Biochemist: The target is steroid delta-isomerase from Nocardioides: MGASRETILETIQKYVDLVATGSSADVVALYADGATLEDPVGSDVLTTREQIASFYGTLDGLEQSGRLLFARVAGNEAAFSFELATKAGDQTFTLAPIDVMTFDDDGRITSMRAFWSGEDMAVS

The starting binder is a nanobody: QVQLVETGGGLVQPGGSLRLSCTASGFIGYIVNSTWYRQAPGKQRELVAVIFPFRSLENYTDSVRGRFTISRDNTKNMVYLQMNSLKPEDTAVYYCNVNNDGSWGQGTQVTVSS

A model of the two together, with the target as the first chain:
Amino acid sequence: MGASRETILETIQKYVDLVATGSSADVVALYADGATLEDPVGSDVLTTREQIASFYGTLDGLEQSGRLLFARVAGNEAAFSFELATKAGDQTFTLAPIDVMTFDDDGRITSMRAFWSGEDMAVS
Amino acid sequence: QVQLVETGGGLVQPGGSLRLSCTASGFIGYIVNSTWYRQAPGKQRELVAVIFPFRSLENYTDSVRGRFTISRDNTKNMVYLQMNSLKPEDTAVYYCNVNNDGSWGQGTQVTVSS
């Protein structure tokens, strides 16, 4: 049986919250063993927990806010977008990637692919 | 205590190139964002370029886009600004900053004149 739609939506919201204001360790804990990460799509696929932890480790200490914009769940897969705003000095840098994830039966992330490019970042 | 040292400035003719370097020390953890600013005489300090190590996101002020490239070497805690096709309007003291720290280095002078 797969993870429920409700579990998947809860994981997505938790991911958004943790990426924005949580610790990188808490984000990594959402991933299943053996999971893969491709962020952005077209870059090297990360295939080990150590690689994924290193990727998210640069979130620690950022002054950020995030909000989920939309999510669509189909079976054990989902596509969603969230807005992540990062403060640097008196400016704010905002990116809203589209993420596609797959999940195991316990609702842990088994793969993540993020769609964005530098042209998608706004400065205000 | 964050300490910032900018190097690589100099006198160059229009169309020339320079590579600026920024060494940062005295902070805890990784560089989570890095910026280059510049200040011309009698003007406010303005953002030139920003890079976030997370996803290697970078952005530039319009006047330098396509000519300047910000980059980093996280293993050496170094941030760079490669400046190509330099114009007299790029003349300024250039400053780096990391992690939105309130500390500033002395900057490095870039002068573009014939």
């Amino acid at each position: 049986m797969g993870a429920s739609r409700e579990t998947i939506l809860e994981t997505i919201q938790k991911y958004v919250d943790l990426v924005a204001t949580g610790s990188s360790a808490d984000v990594v804990a959402l991933y299943a063993d053996g999971a893969t990460l491709e962020d952005p799509v077209g870059s090297d696929v990360l295939t080990t927990r150590e690689q994924i932890a290193s990727f998210y480790g640069t979130l620690d200490g950022l002054e950020q806010s995030g909000r989920l914009l939309f999510a669509r769940v189909a079976g054990n897969e989902a596509a969603f977008s969230f807005e992540l705003a990062t403060k640097a000095g008196d400016q704010t840098f905002t990116l809203a990637p589209i993420d596609v994830m797959t999940f195991d039966d316990d609702g842990r992330i088994t793969s993540m692919r993020a769609f964005w490019s530098g042209e998608d970042m706004a400065v205000s | 205590q964050v300490q910032l040292v900018e190097t690589g400035g100099g006198l160059v003719q229009p169309g020339g190139s320079l590579r600026l370097s920024c060494t940062a020390s005295g902070f805890i953890g990784y560089i989570v964002n890095s910026t280059w600013y510049r200040q011309a005489p009698g003007k406010q300090r303005e953002l030139v370029a920003v890079i976030f190590p997370f996803r290697s996101l970078e952005n530039y002020t319009d006047s330098v886009r396509g000519r300047f490239t910000i980059s980093r070497d996280n293993t050496k805690n170094m941030v760079y600004l490669q400046m190509n096709s330099l114009k007299p309007e790029d003349t300024a003291v250039y400053y780096c900053n990391v992690n939105n720290d309130g500390s500033w280095g002395q900057g490095t002078q870039v002068t573009v004149s014939s």

Structural biologist: All the structures and binding outcomes here are computer predictions, not measurements.

Biochemist: Numbering sequentially along each chain, which direction does affinity move with the nanobody mutation Tyr30Lys?

Structural biologist: Upward, in the prediction. Tyr30, in CDR1, only grazes the target's Gly57, whereas lysine hydrogen-bonds to the target backbone at Gly57 and Asp60. Its flexible, amine-tipped side chain probably suits exposed carbonyls better than a rigid ring does. This variant becomes the parent sequence.

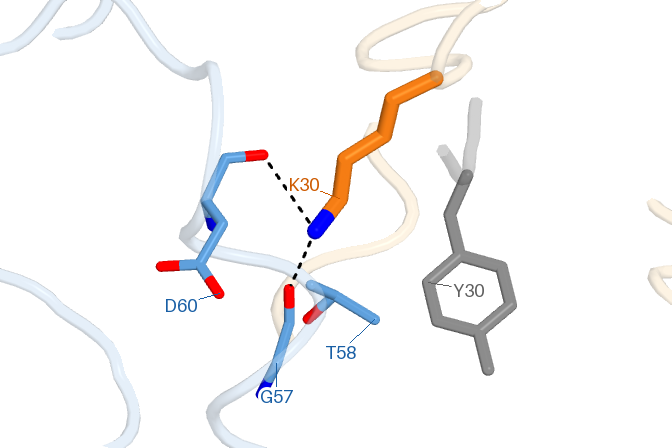
Tyr30Lys, with the old side chain in gray, the new one in orange, and target residues Gly57, Thr58 and Asp60 in blue. The close-ups each come from a single predicted structure, whose polar contacts are dashed; the text goes by what most predictions agree on, which may be fewer bonds.

Biochemist: Would you rate Phe54Ala as positive, negative or null for affinity?

Structural biologist: Strongly negative, as modelled. In CDR2, Phe54 lies against the target's Phe55, Tyr56, Thr58, Leu59 and Leu62, with a backbone hydrogen bond to Thr58. With alanine, the nanobody cannot be placed reliably. A methyl group presumably leaves too much of this largely hydrophobic surface uncovered.

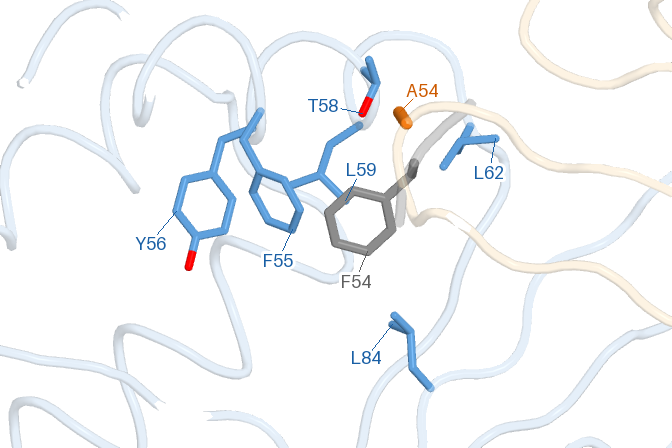
Phe54Ala laid onto the parent's pose, with target residues Phe55, Tyr56, Thr58, Leu59, Leu62 and Leu84.

Biochemist: Does Asn100Lys leave binding unchanged?

Structural biologist: Yes, predicted binding is about the same. Asn100, in CDR3, touches the target's Ala88 and Gly89 and hydrogen-bonds to the Gly89 backbone. Lysine just rests against Gly89, which suggests that the hydrogen bond is dispensable. The parent sequence keeps asparagine.

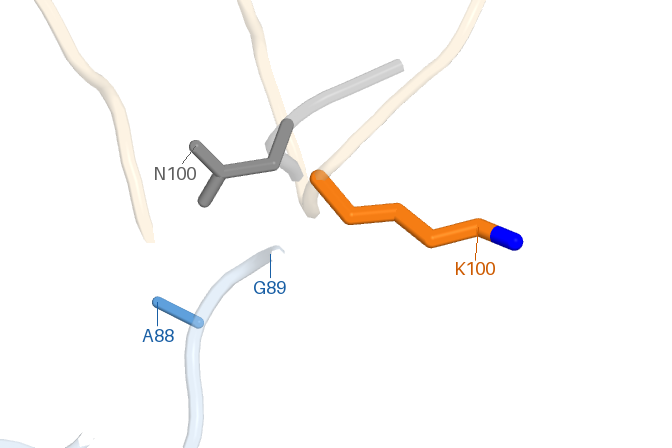
Asn100Lys beside the target's Ala88 and Gly89.

Biochemist: Would the Val50Leu variant be expected to bind less well than the parent sequence?

Structural biologist: Yes, much weaker binding is predicted. Val50, in CDR2, sits against the target's Phe93, and the leucine variant has no dependable binding arrangement. Both side chains are hydrophobic, so I would infer that there is too little room for the longer one.

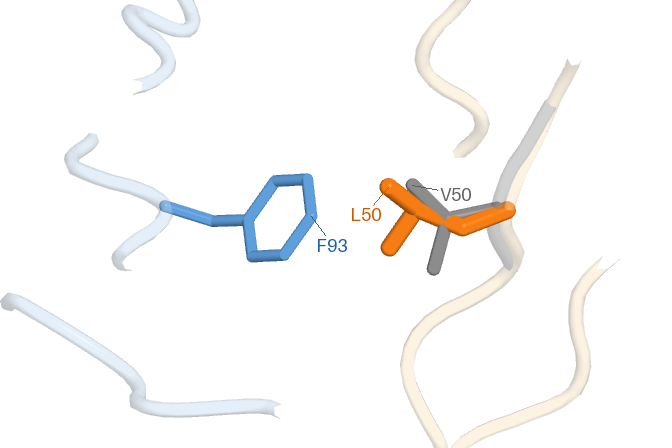
Val50Leu superimposed on the parent's pose, next to the target's Phe93.

Biochemist: Which way does affinity go with Phe52Trp?

Structural biologist: Sharply downward, by the prediction. Phe52, also in CDR2, meets Thr86, Ala88 and Phe93 on the target's strands. No trustworthy complex emerges with tryptophan, whose double ring may be too bulky for that space.

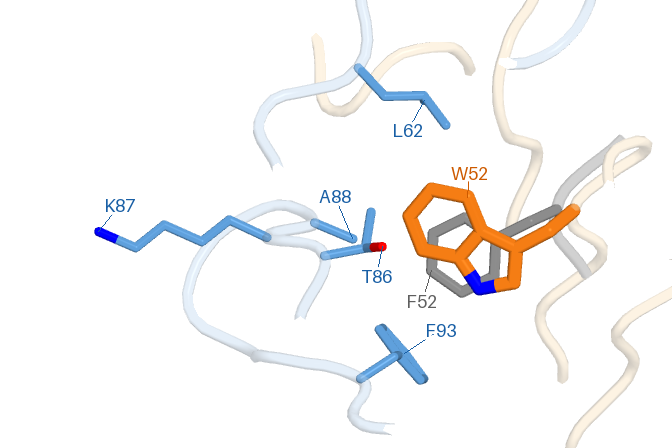
Phe52Trp among target residues Leu62, Thr86, Lys87, Ala88 and Phe93.

Biochemist: Is Arg55Pro/Asn100Tyr positive, negative or null?

Structural biologist: Heavily negative for computed affinity. Arg55, in CDR2, forms a salt bridge with the target's Asp39 and lies along its Phe55 and Trp116, while the binder's Asn100 meets target Ala88 and Gly89. The variant's placement is too uncertain to give new contacts. Proline removes the charge and constrains the backbone, a plausible cause, but its effect cannot be separated from the tyrosine's.

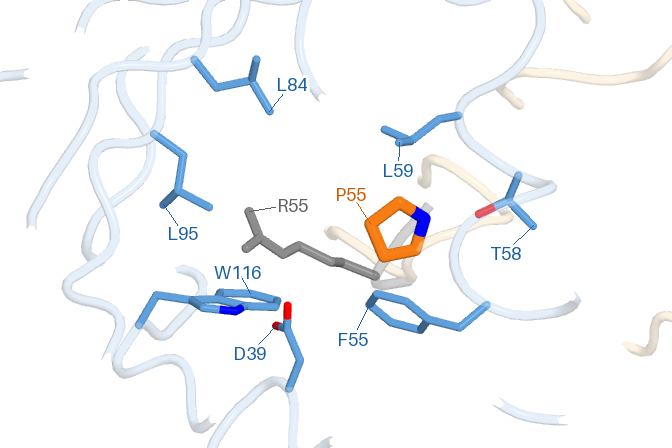
The Arg55Pro mutation laid onto the parent's pose, with target residues including Asp39, Phe55 and Trp116.

Biochemist: Does binding stay the same with Val32Thr?

Structural biologist: Yes, it is expected to be roughly unchanged. Either side chain at this CDR1 position touches the target's Gly61 and Leu62, although the binder's Phe54 loses contact with that leucine. Threonine has nearly the shape of valine, and its hydroxyl seems tolerated without adding anything. The mutation is not carried forward.

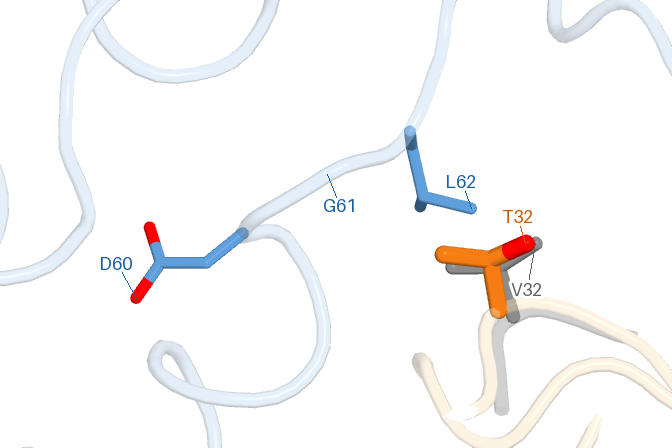
Val32Thr beside the target's Asp60, Gly61 and Leu62.

Biochemist: Is weaker binding expected from Asn33Asp/Phe52His?

Structural biologist: Yes, far weaker binding is predicted. Asn33, in CDR1, only brushes the target's Ala88, while the binder's Phe52 covers target Thr86, Ala88 and Phe93. The variant settles into no reliable pose. Bringing a negative charge and a polar ring to this mostly nonpolar patch may be costly, though neither mutation can be blamed individually.

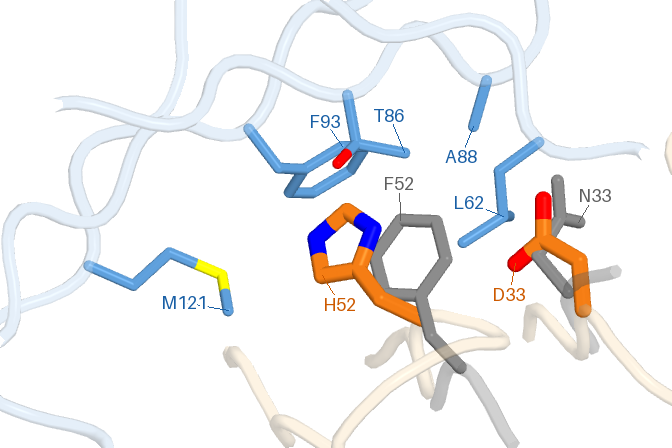
Asn33Asp/Phe52His superimposed on the parent's pose, with target residues Leu62, Thr86, Ala88, Phe93 and Met121.

Biochemist: In which direction does Val32Leu/Phe52Leu move affinity?

Structural biologist: Upward, by a large predicted margin. Leu32 keeps valine's contacts with the target's Gly61 and Leu62, and Leu52 keeps the target's Ala88 and Phe93 while giving up Thr86. Elsewhere, the binder's Asn33, Phe54 and Arg55 gain contact with target Ala88, Leu84 and Leu95, respectively, while its Asn59 loses target Met121 and its Asn100 loses target Ala88. The pair may let CDR2 seat more snugly, but I cannot divide the credit between them. Both mutations enter the parent sequence.

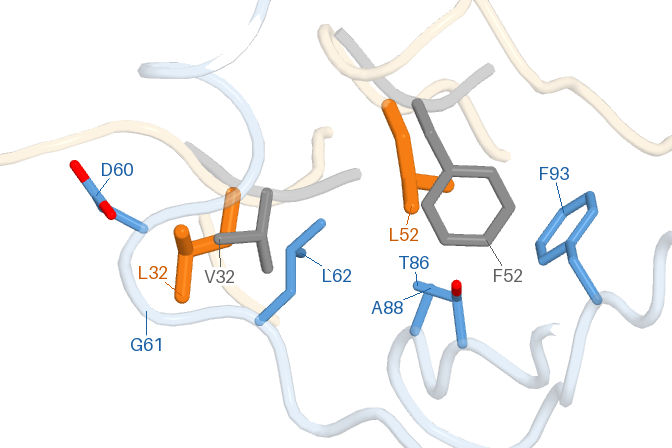
Val32Leu/Phe52Leu with target residues Asp60, Gly61, Leu62, Thr86, Ala88 and Phe93.

Biochemist: How do you rate Arg55Tyr: positive, negative or null?

Structural biologist: Very negative for modelled affinity. Tyrosine touches the target's Asp39, Pro40, Phe55 and Trp116, but arginine's salt bridge to Asp39 and its contact with Leu95 disappear. The binder's Phe54 also loses target Thr58 and Leu84, and its Lys30 loses target Asp60. Gains elsewhere, including hydrogen bonds from binder Tyr37 to the target's Asp90 backbone and from binder Asn100 to target Glu63, do not compensate. The charge pairing appears to matter, and arginine stays.

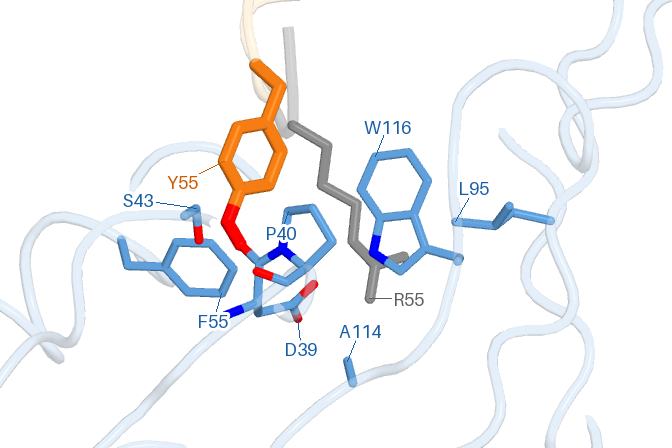
Arg55Tyr with target residues including Asp39, Pro40, Phe55, Leu95 and Trp116.

Biochemist: Does Leu57Ala leave binding as it is?

Structural biologist: No, predicted binding falls steeply. Leu57, in CDR2, spans the target's Phe93 and Met121, while alanine reaches only Met121. The binder's Leu52 and Phe54 also lose target Ala88 and Leu62, respectively, and its Asn100 loses the hydrogen bond to target Gly89. Leucine's bulk probably helps support the surrounding interface.

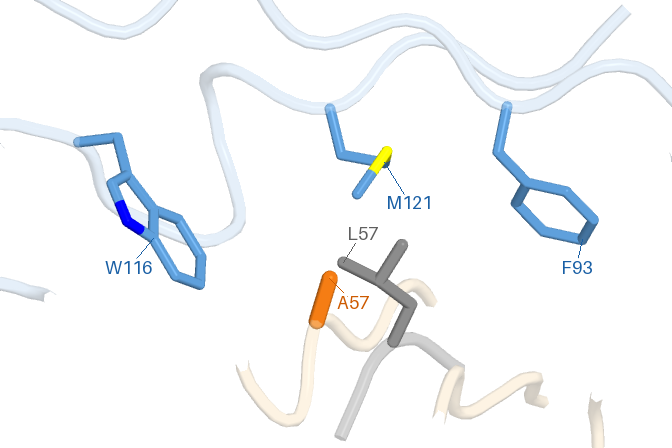
Leu57Ala near the target's Phe93, Trp116 and Met121.

Biochemist: Would one expect the Asn33Phe variant to bind less well than the parent sequence?

Structural biologist: No, one would expect better binding. Asparagine contacts the target's Ala88, and phenylalanine extends across both Ala88 and Gly89. The binder's Leu52 also gains target Leu62, although its Lys30 loses target Asp60 and its Asn100 no longer hydrogen-bonds to target Gly89. Alanine and glycine likely offer a flat surface for the ring to cover. This variant becomes the parent sequence.

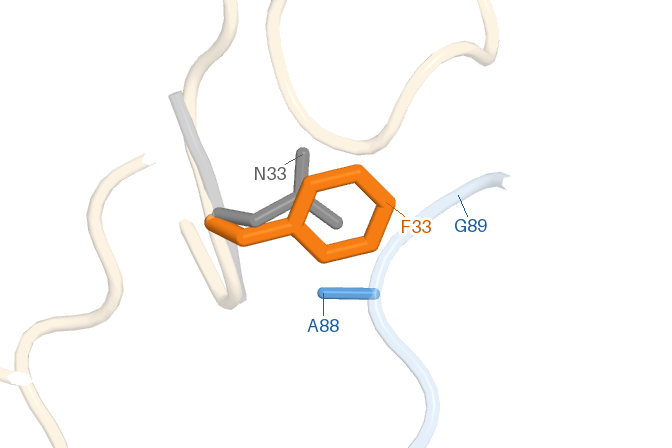
Asn33Phe beside the target's Ala88 and Gly89.

Biochemist: Where does affinity move with Leu52Ile?

Structural biologist: Essentially nowhere; the prediction stays put. Both isomers touch the target's Leu62, Ala88 and Phe93. The binder's Leu32 loses target Leu62 and its Phe54 loses target Leu84, apparently at little cost. Either branching pattern seems to fit, and the parent sequence retains leucine.

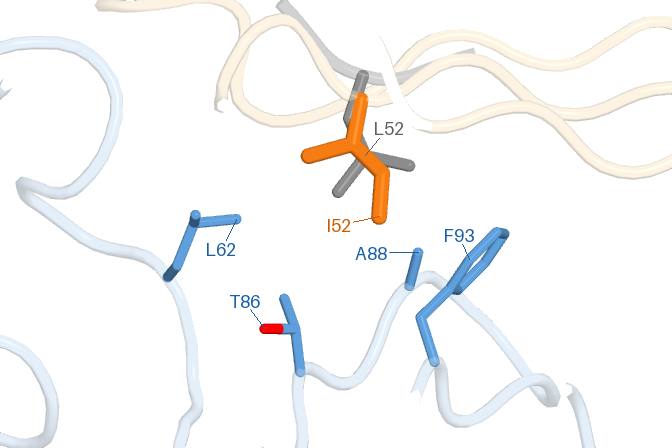
Leu52Ile among target residues Leu62, Thr86, Ala88 and Phe93.

Biochemist: Would you call Phe54Leu/Leu57Glu positive, negative or null?

Structural biologist: Strongly negative for predicted affinity. In the parent sequence, Phe54 nestles against target Thr58, Leu59, Leu62 and Leu84, and Leu57 against target Phe93 and Met121. The variant gives no credible complex. One mutation shrinks a hydrophobic side chain and the other brings a charge to nonpolar neighbors, so either or both could be responsible.

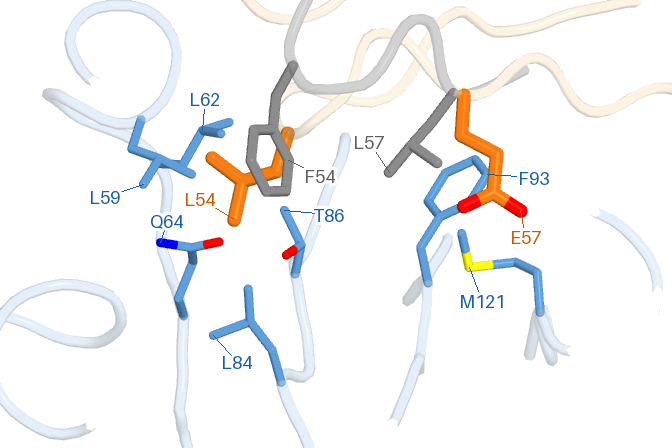
Phe54Leu/Leu57Glu laid onto the parent's pose, with target residues including Leu59, Leu62, Leu84, Phe93 and Met121.

Biochemist: With Phe33 now in the parent sequence, does Arg55Tyr leave binding unchanged?

Structural biologist: No, computed binding again drops a long way. Arginine pairs with the target's Asp39 and lies against its Phe55, Leu95 and Trp116, and this time the tyrosine variant cannot be positioned with confidence. A loss in both backgrounds strengthens the inference that a neutral ring cannot replace this long, positive side chain.

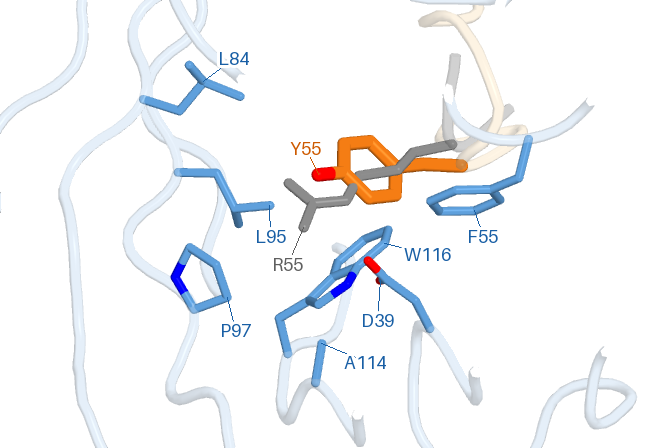
Arg55Tyr with target residues including Asp39, Phe55, Leu84, Leu95 and Trp116.

Biochemist: Is weaker binding expected with Asn59Lys?

Structural biologist: Yes, much weaker binding is predicted. Asn59, in CDR2, hydrogen-bonds to the target's Gln91 and touches its Phe93 and Val123. Lysine keeps the nonpolar contacts but loses the hydrogen bond. That loss, or a charge beside hydrophobic residues, may contribute, though the contacts alone hardly explain so large a drop.

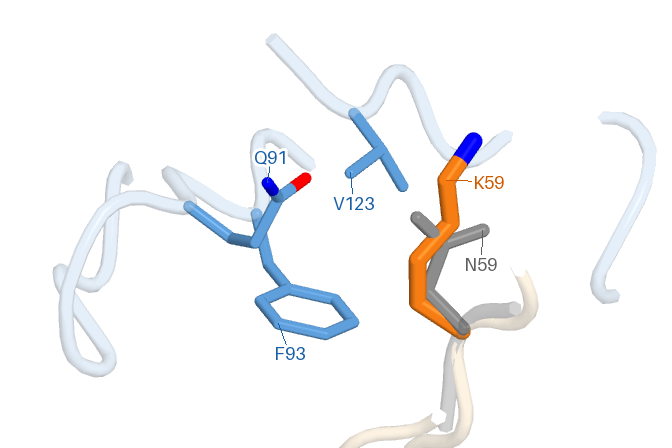
Asn59Lys with the target's Gln91, Phe93 and Val123.

Biochemist: Which design is best overall?

Structural biologist: It is Tyr30Lys/Val32Leu/Asn33Phe/Phe52Leu, which has a confidently modelled interface and is predicted to bind far better than the starting nanobody. Its sequence is: QVQLVETGGGLVQPGGSLRLSCTASGFIGKILFSTWYRQAPGKQRELVAVILPFRSLENYTDSVRGRFTISRDNTKNMVYLQMNSLKPEDTAVYYCNVNNDGSWGQGTQVTVSS

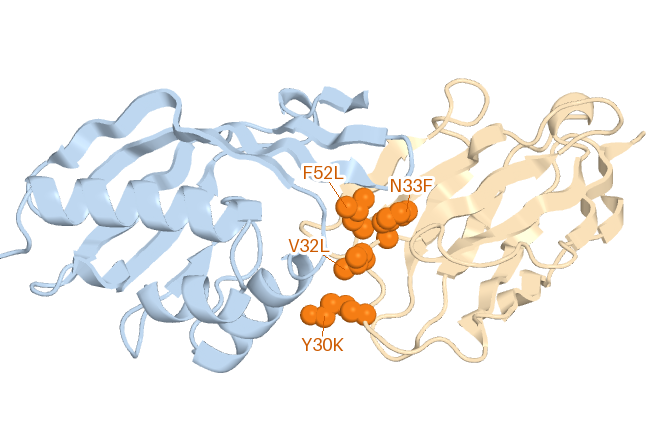
The whole final complex, with the target in pale blue, the binder in pale orange, and side chains that differ from the start as orange spheres.

Biochemist: What does this target want from a binder?

Structural biologist: The predictions favor a closely fitted, largely hydrophobic CDR2 with a well-placed positive charge. That means Phe54 against the target's Thr58, Leu59, Leu62 and Leu84, and Arg55 paired with the target's Asp39. Around the target's Phe93, they favor a binder with compact Val50, leucine or isoleucine at 52, hydrophobic Leu57, and neutral Asn59 reaching target Gln91.

In CDR1, they favor Lys30 for hydrogen bonding to the target backbone, Phe33 over target Ala88 and Gly89, and Leu32, whose benefit is seen only together with Leu52. Position 100 in CDR3 seems less demanding, at least toward lysine.

They argue against enlarging the binder's Val50 to leucine, putting tryptophan at 52, trimming 54 or 57 to alanine, giving up Arg55, or placing lysine at 59. Acidic residues at 33 or 57 and histidine at 52 also look unfavorable, though that evidence comes only from paired mutations.